Designing a minibinder against MraZ

Our target is the transcriptional regulator MraZ from the Bacteroidota/Chlorobiota group.

Target sequence: MFNKIRRLTVVSSFKGSFNYTVDNKGRINIPAKMRKNLSPEANNAFVITRGFENCIFVYPNDEWMKREAEIGNLQQTNPKDRYFTRMMMQYATDAELDGQYRIVLPKELIQYANIENEVFILGAYDRIEIWNPNEYKKYLDSQQEDYLTVASKIFEKKD

Starting binder sequence: GLTDEEREQRIWRLFWFVMDLLREIRIVQENNPPGDPGAQAEIADLKAQIHAALDEVEELREQ

In silico complex, binder last:
């Protein structure tokens, strides 16, 4: 039984990639193919935040609520737990699909992701990611050169 | 050492690592009966990893 695969089961699942633009009010369309995979439990709402890299993570609201519940397991009397919680919640912003199936990206996240006009929207299983296309290419270029080296280290670790 | 931007990004990646560990705790809790000793040991290890990551965040903030 593959616990990690089963542990990552989600009700909304996103895949594919699309090239769109952000308008002058910070709005982007969510691709129709991704909207078809959005669970009704999300109520056409998302939570958007900073990604691992200089990109934007877009979670269905119900999926984000699971993460908020998990933060609730921390002890808020612990200063380090409190700082973590404050920072994670500070950069999270609610976003709803409008009548034209768009969400508004906050200026702070556009700046974090170095987005100018073009955006690359990709499905990342439990979330949608929004990238400056050049930032995504830089990320991919940085990953490809060490594949064999990483694989060798993984097999050595099994000794 | 690190620029302010590099330090902030390292801290942010540690925060997402903590989020992953919190999710793993929830999965262990959901897949095991309350009080299961193996599950309790696994959760304790995950909490230790969370605390180690937050200690690293504190060290980076003090630079």
């Amino acid at each position: 039984m593959f616990n990690k695969i089963r542990r990552l089961t989600v009700v909304s699942s996103f895949k594919g990639s699309f090239n769109y633009t952000v308008d002058n009010k910070g709005r982007i369309n969510i691709p129709a193919k991704m909207r078809k995979n959005l669970s009704p439990e999300a109520n056409n709402a998302f939570v958007i935040t900073r990604g691992f890299e200089n990109c934007i993570f877009v979670y269905p609201n119900d999926e984000w609520m699971k993460r908020e519940a998990e933060i609730g397991n921390l002890q808020q009397t612990n200063p380090k737990d409190r700082y973590f919680t404050r920072m994670m919640m500070q950069y999270a912003t609610d976003a709803e699909l409008d009548g034209q199936y768009r969400i508004v990206l906050p200026k702070e996240l556009i700046q974090y992701a170095n987005i100018e006009n073009e955006v690359f929207i990709l499905g990342a299983y439990d979330r949608i990611e929004i990238w400056n296309p050049n930032e995504y290419k830089k990320y991919l270029d940085s990953q490809q050169e060490d594949y064999l080296t990483v694989a060798s280290k993984i097999f050595e670790k099994k000794d | 050492g690190l620029t302010d931007e590099e330090r902030e990004q390292r801290i942010w990646r540690l925060f997402w690592f903590v989020m992953d560990l919190l999710r793993e705790i929830r999965i262990v809790q959901e897949n095991n009966p309350p009080g299961d000793p193996g599950a309790q040991a696994e959760i304790a290890d995950l909490k230790a990893q969370i605390h180690a990551a937050l200690d690293e965040v504190e060290e980076l903030r003090e630079q």

All structures and binding effects here are computed, so take them as plausible guesses rather than measurements.

We begin with three mutations in the binder: Phe15 to Met, Arg26 to Ile and Glu58 to Val. This design is predicted to bind much more weakly than its parent, the starting sequence. On the binder's first helix, Met15 still touches the target's Phe84, Met87 and Met88 but loses Tyr83, and Ile26 cannot replace arginine's salt bridge to target Glu70. Either loss could matter, and we keep the parent.

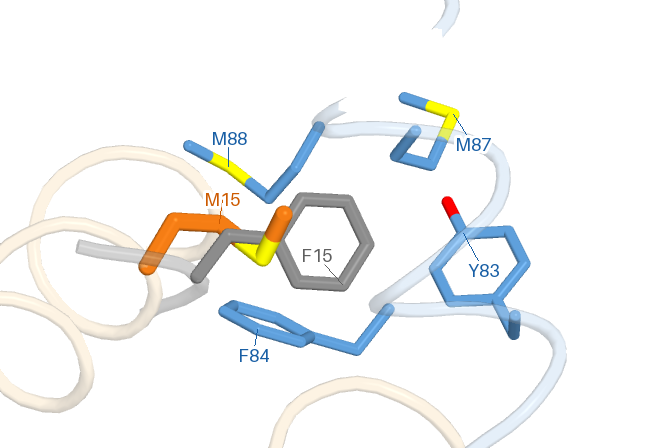
Phe15 to Met, with the old side chain in gray, the new one in orange, and target Tyr83, Phe84, Met87 and Met88 in blue. Dashes in these pictures mark polar contacts in a single prediction; the description keeps to bonds found in a majority of the models.

Next we take Val18 to Tyr and Glu58 to Leu, and predicted binding is much weaker. The bulky tyrosine meets only target Phe84, as valine already does, while Leu58, on the second helix, loses touch with target Lys80. Hydrogen bonds to the backbone of target Gly51 and Phe52 also disappear, so the larger ring may be disturbing how the first helix sits.

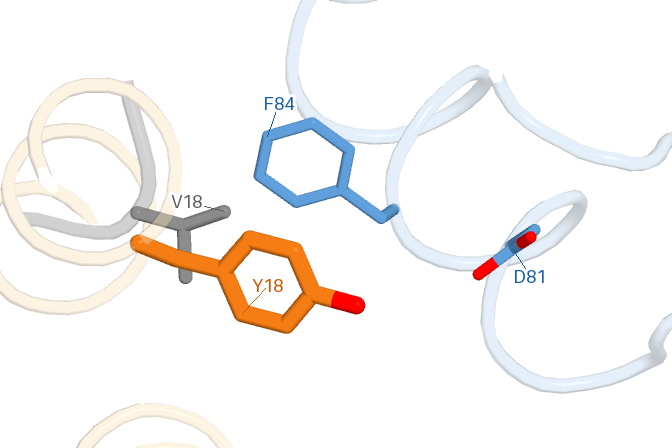
Val18 to Tyr, beside target Asp81 and Phe84.

Now consider Leu22 to Met, Glu58 to Lys and Arg61 to Val. The result is predicted to bind far more weakly. In the parent, Leu22 nestles among the target's Glu70, Ile71, Leu74 and Phe84, Glu58 lies against its Lys80, and Arg61 hydrogen bonds to its Tyr83. The variant cannot be placed reliably, so repulsion between the two lysines and loss of that hydrogen bond are only possible explanations.

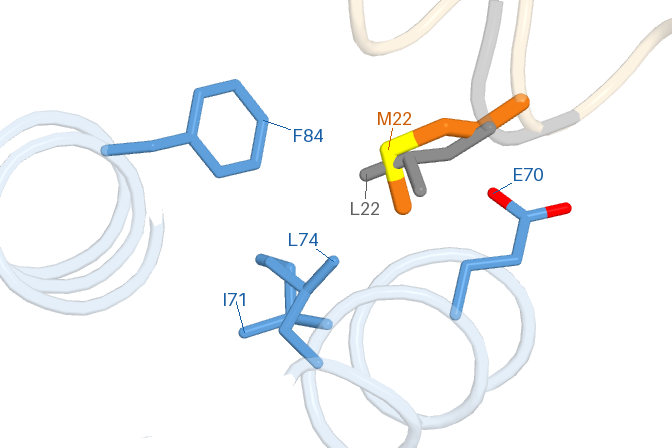
Leu22 to Met, among target Glu70, Ile71, Leu74 and Phe84.

What about Phe15 to Lys, Glu24 to Met and Arg26 to Glu? This design is also expected to bind much more weakly, and its position on the target is uncertain. Judging from the parent, it would put a charge into the hydrophobic patch around target Phe84 and turn an attraction to target Glu70 into a repulsion. Both are usually costly.

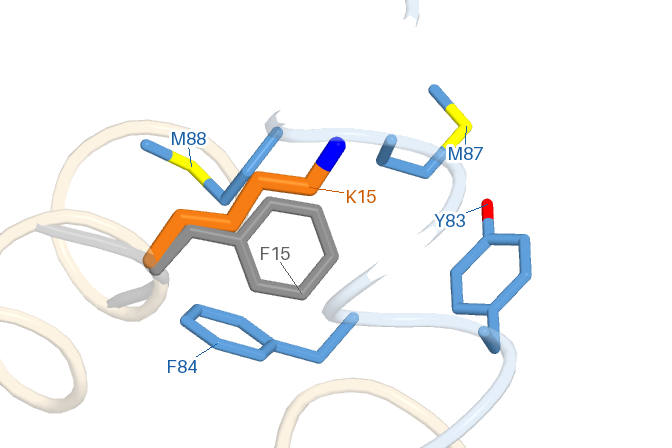
Phe15 to Lys, overlaid on the parent's pose, with target Tyr83, Phe84, Met87 and Met88.

With Arg23 to Val, Glu42 to Gln and Leu54 to Lys, the binder is predicted to bind more weakly. Val23 escapes the like charge of target Arg67 but gives up a salt bridge to target Asp126. Lys54 gains a salt bridge to target Asp81 at the price of leucine's packing, including that against target Phe84. Residue 42 has no stable contact either way. A new charge pair apparently does not cover these losses.

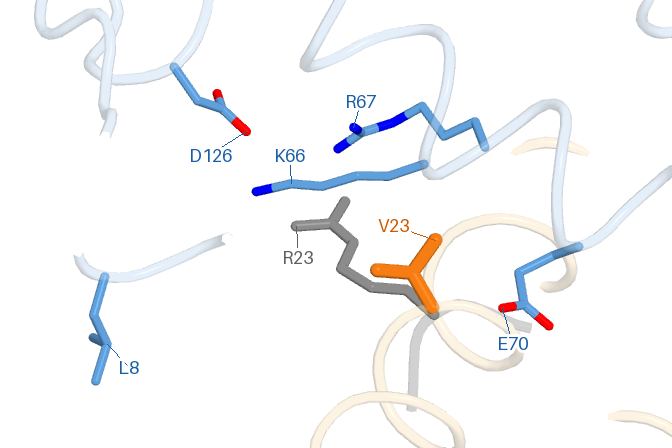
Arg23 to Val, with target Leu8, Lys66, Arg67, Glu70 and Asp126.

Our next design pairs Phe15 to Leu with Leu54 to Tyr, and it is predicted to bind more tightly. Leu15 lets go of target Met88 but still covers Tyr83, Phe84 and Met87. From the binder's second helix, Tyr54 keeps the packing against target Lys80 and Phe84 and adds a hydrogen bond to Asp81. A ring with a polar tip seems well suited to this border between greasy and charged surface, though we cannot divide the credit between the mutations. Both go forward in the new parent.

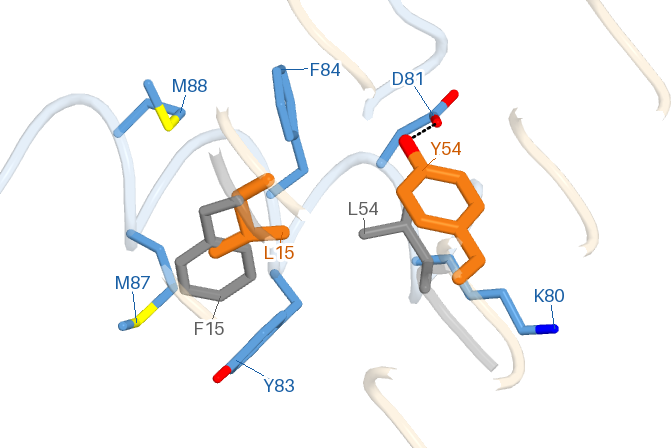
Phe15 to Leu and Leu54 to Tyr, with target Lys80, Asp81, Tyr83, Phe84, Met87 and Met88.

Near the start of the first helix, we try Glu5 to Arg and Glu8 to Lys. Predicted binding is essentially unchanged. Arg5 hydrogen bonds to target Asn54 just as the glutamate does, and position 8 loses only a glancing contact with target Arg50. These positions seem tolerant of charge reversal, at least together, and the parent stays.

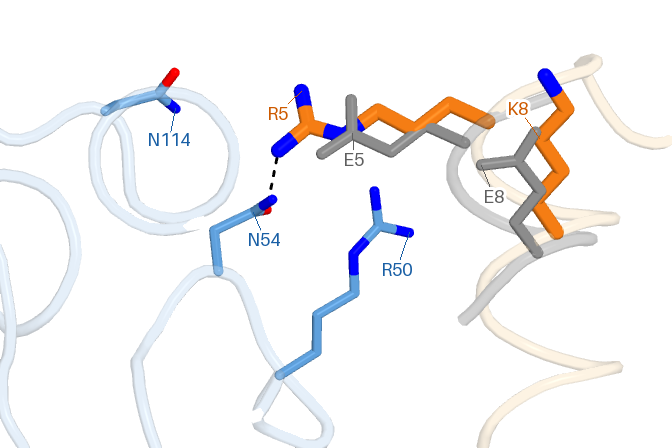
Glu5 to Arg and Glu8 to Lys, near target Arg50, Asn54 and Asn114.

Then come Gln9 to Lys, Ile25 to Met and Asp45 to Ser, which together are predicted to bind more tightly. Gln9 rests against target Glu53. Lysine keeps that contact, lays its long chain against target Phe52 and hydrogen bonds to Asn54 in the same loop. That is the most visible explanation, since residues 25 and 45 make no lasting contact with the target, but they could contribute indirectly. This design becomes the parent.

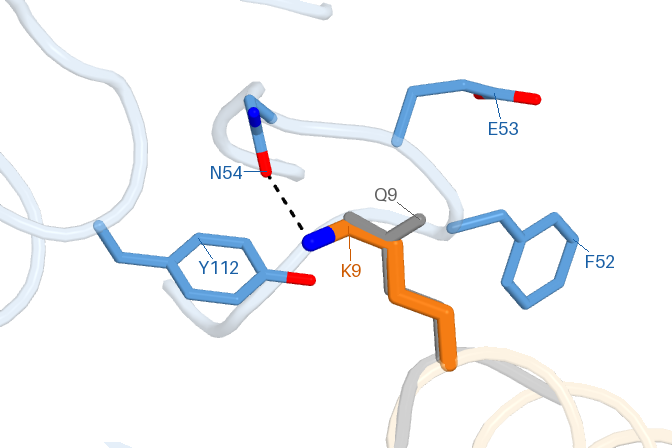
Gln9 to Lys, with target Phe52, Glu53, Asn54 and Tyr112.

Changing Arg23 to Ser and Arg61 to Lys leaves predicted binding about the same. Serine removes a positive charge beside target Lys66 and Arg67, but it also sheds packing and only grazes target Glu70. Perhaps those effects cancel. Lys61 takes over the arginine's contact with target Tyr83. We carry neither mutation forward.

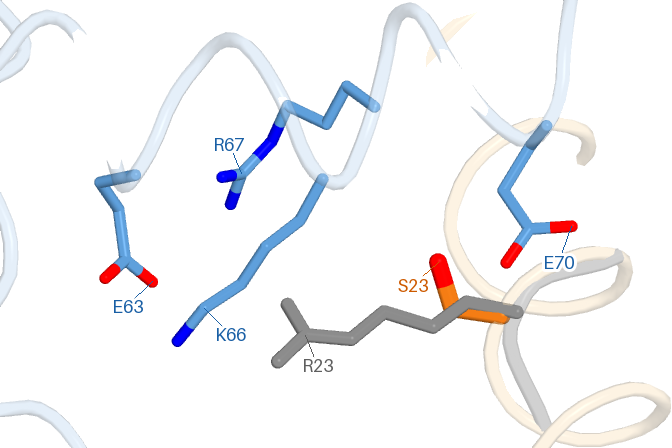
Arg23 to Ser, facing target Glu63, Lys66, Arg67 and Glu70.

Suppose we take Arg23 to His and Gln29 to Arg. This design is predicted to bind more tightly. Histidine, which is mostly neutral, lies against target Lys66 and Arg67 without arginine's repulsion. Farther along the first helix, Arg29 forms a salt bridge to target Glu70, where glutamine has no regular partner. Better charge matching is a plausible reason, although the whole binder also shifts and neither mutation is tested alone. We adopt this as the parent.

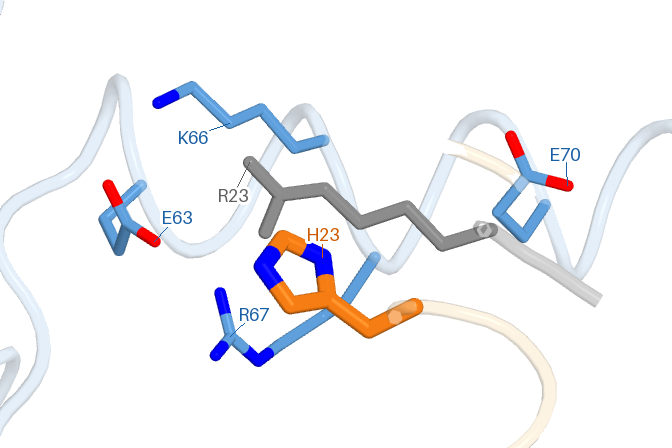
Arg23 to His, facing target Glu63, Lys66, Arg67 and Glu70.

Next, Leu22 to Lys and Arg61 to Tyr give much weaker predicted binding. Lys22 keeps target Leu74 but loses Glu70 and Phe84, while Tyr61 only brushes target Tyr83. The binder's Trp16 also loses its contacts with target Thr49 and Phe57 and its hydrogen bond to the backbone of Arg50. A charge in leucine's largely hydrophobic seat may unsettle the interface well beyond that spot.

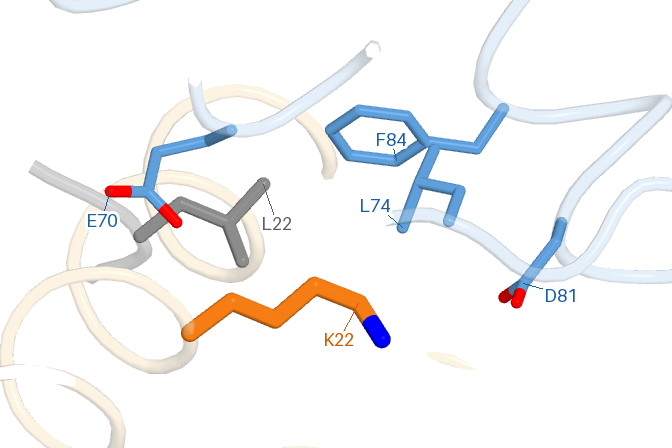
Leu22 to Lys, with target Glu70, Leu74, Asp81 and Phe84.

We move to Val18 to Phe, Ile27 to Glu and Tyr54 to Asn, a design expected to bind more weakly. Phe18 gains a contact with target Leu74, and residue 27 stays out of steady contact. The short Asn54 touches only target Lys80, losing both Phe84 and the hydrogen bond to Asp81. Being polar does not seem sufficient at position 54.

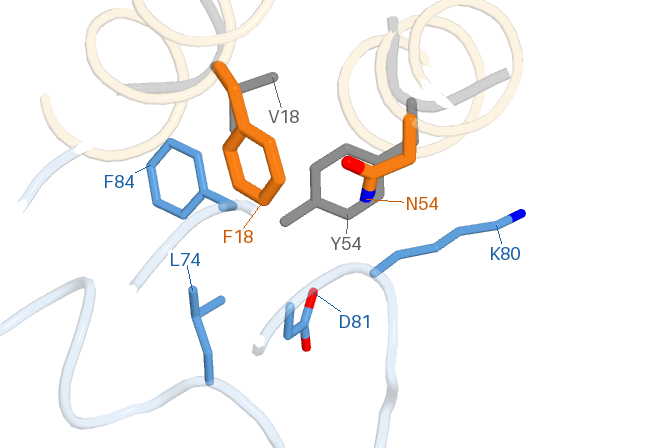
Tyr54 to Asn and Val18 to Phe, with target Leu74, Lys80, Asp81 and Phe84.

Now take Lys9 to Arg, Leu15 to Met and Tyr54 to Phe. The prediction is that this binds far more weakly. Arg9 hydrogen bonds to target Tyr112 as well as Asn54, and Met15 keeps leucine's partners. Phe54, lacking the hydroxyl, loses target Asp81, and the binder's Met19 slips off target Trp64. The missing hydrogen bond is a suspect, but these contacts do not fully explain so large a drop.

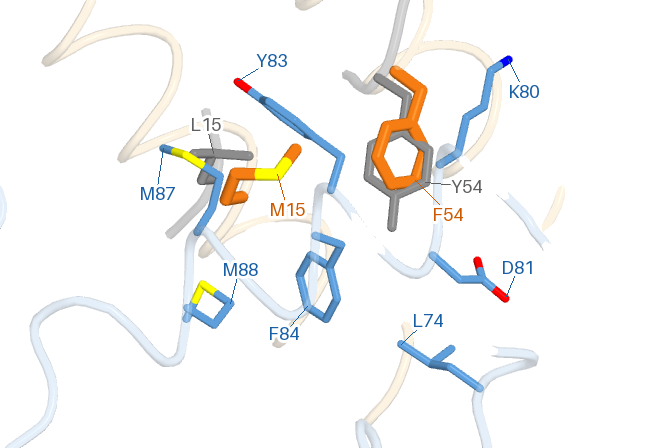
Leu15 to Met and Tyr54 to Phe, with target Lys80, Asp81, Tyr83, Phe84 and Met87.

A design carrying Arg29 to Lys, Asn31 to Met and Tyr54 to Trp is predicted to bind more weakly. Lys29 keeps the charge but not the salt bridge to target Glu70. Trp54 spreads across target Lys80, Tyr83 and Phe84 without bonding to Asp81. The binder shifts, and new contacts from Met31 to target Ile5 and Arg6 apparently fail to compensate.

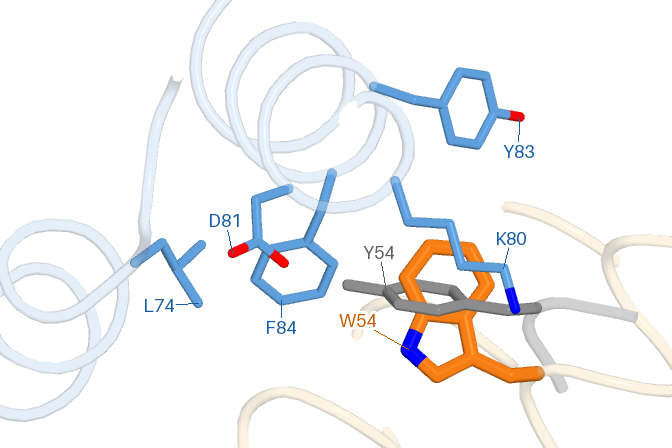
Tyr54 to Trp, with target Leu74, Lys80, Asp81, Tyr83 and Phe84.

How about Val18 to Leu with Glu30 to Asp? The modelled binding is weaker. Leucine finds no partner beyond target Phe84, while aspartate, one carbon shorter than glutamate, loses a salt bridge to target Arg7. The binder moves as well, and its Trp16 loses the hydrogen bond to the target backbone. Either the shorter reach or the added bulk could be responsible.

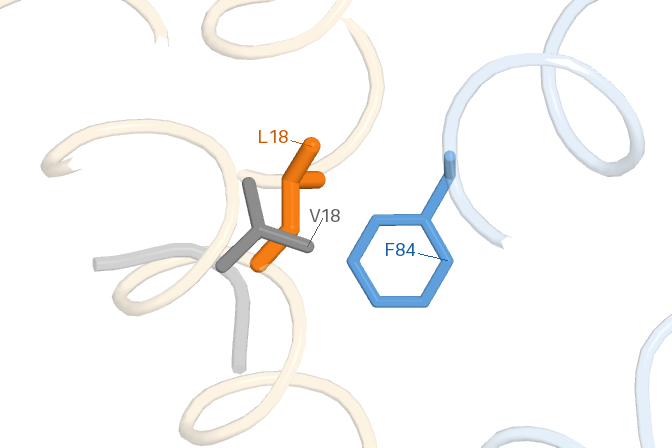
Val18 to Leu, beside target Phe84.

We turn to Leu15 to Phe, Val18 to Ile and Glu62 to Asp, and this design is predicted to bind more weakly. Positions 15 and 18 keep their partners, and residue 62 has no stable one before or after. However, the binder's Tyr54 loses packing against target Asp81, as does its Val57 against target Tyr83. Larger side chains on the first helix may be nudging the second away. The parent stands.

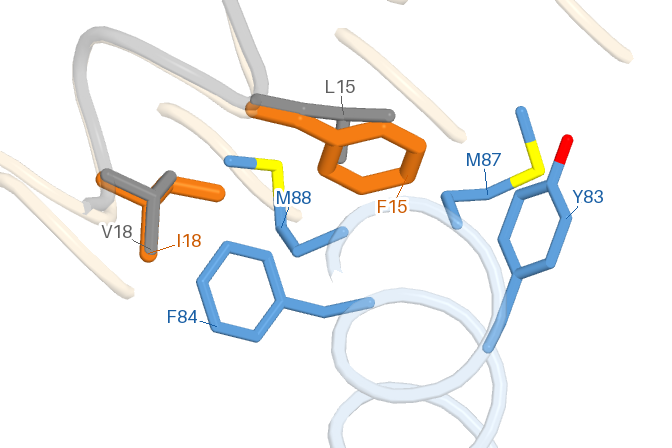
Leu15 to Phe and Val18 to Ile, with target Tyr83, Phe84, Met87 and Met88.

The best design overall therefore carries Gln9 to Lys, Phe15 to Leu, Arg23 to His, Ile25 to Met, Gln29 to Arg, Asp45 to Ser and Leu54 to Tyr. It is predicted to bind much more tightly than the start, with a confidently modelled interface.

Final binder sequence: GLTDEEREKRIWRLLWFVMDLLHEMRIVRENNPPGDPGAQAEIASLKAQIHAAYDEVEELREQ

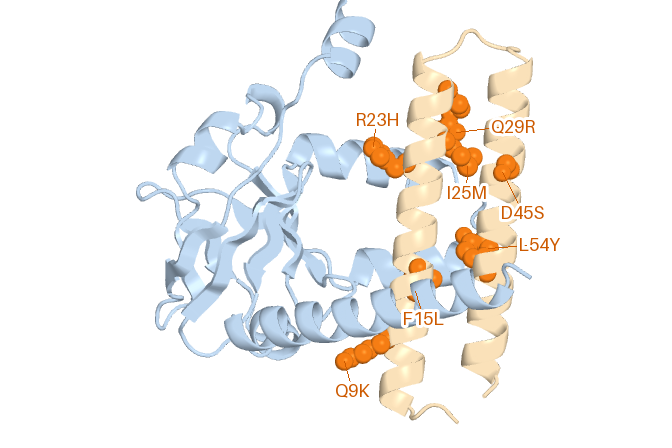
The final complex, with the target in pale blue, the binder in pale orange and its mutated side chains as orange spheres.

So what does MraZ want? The predictions favor a hydrophobic face on the binder's first helix. Trp12 and Trp16, never mutated here, pack around target Phe52 and Met88 and hydrogen bond to the target backbone. Leu15, Val18, Met19 and Leu22 surround target Phe84. On the second helix, position 54 does best with tyrosine, which both covers that ring and bonds to target Asp81.

Around this core, the predictions favor lysine at 9 for target Asn54, a mostly neutral histidine at 23 beside target Lys66 and Arg67, arginines at 26 and 29 for target Glu70, and acids at 30 and 55 for target Arg7 and Lys80, respectively. They argue against lysine at 15, 22 or 54, anything larger than valine at 18, and shortening the side chains that form salt bridges. Because every mutation comes with others, each of these preferences remains an inference.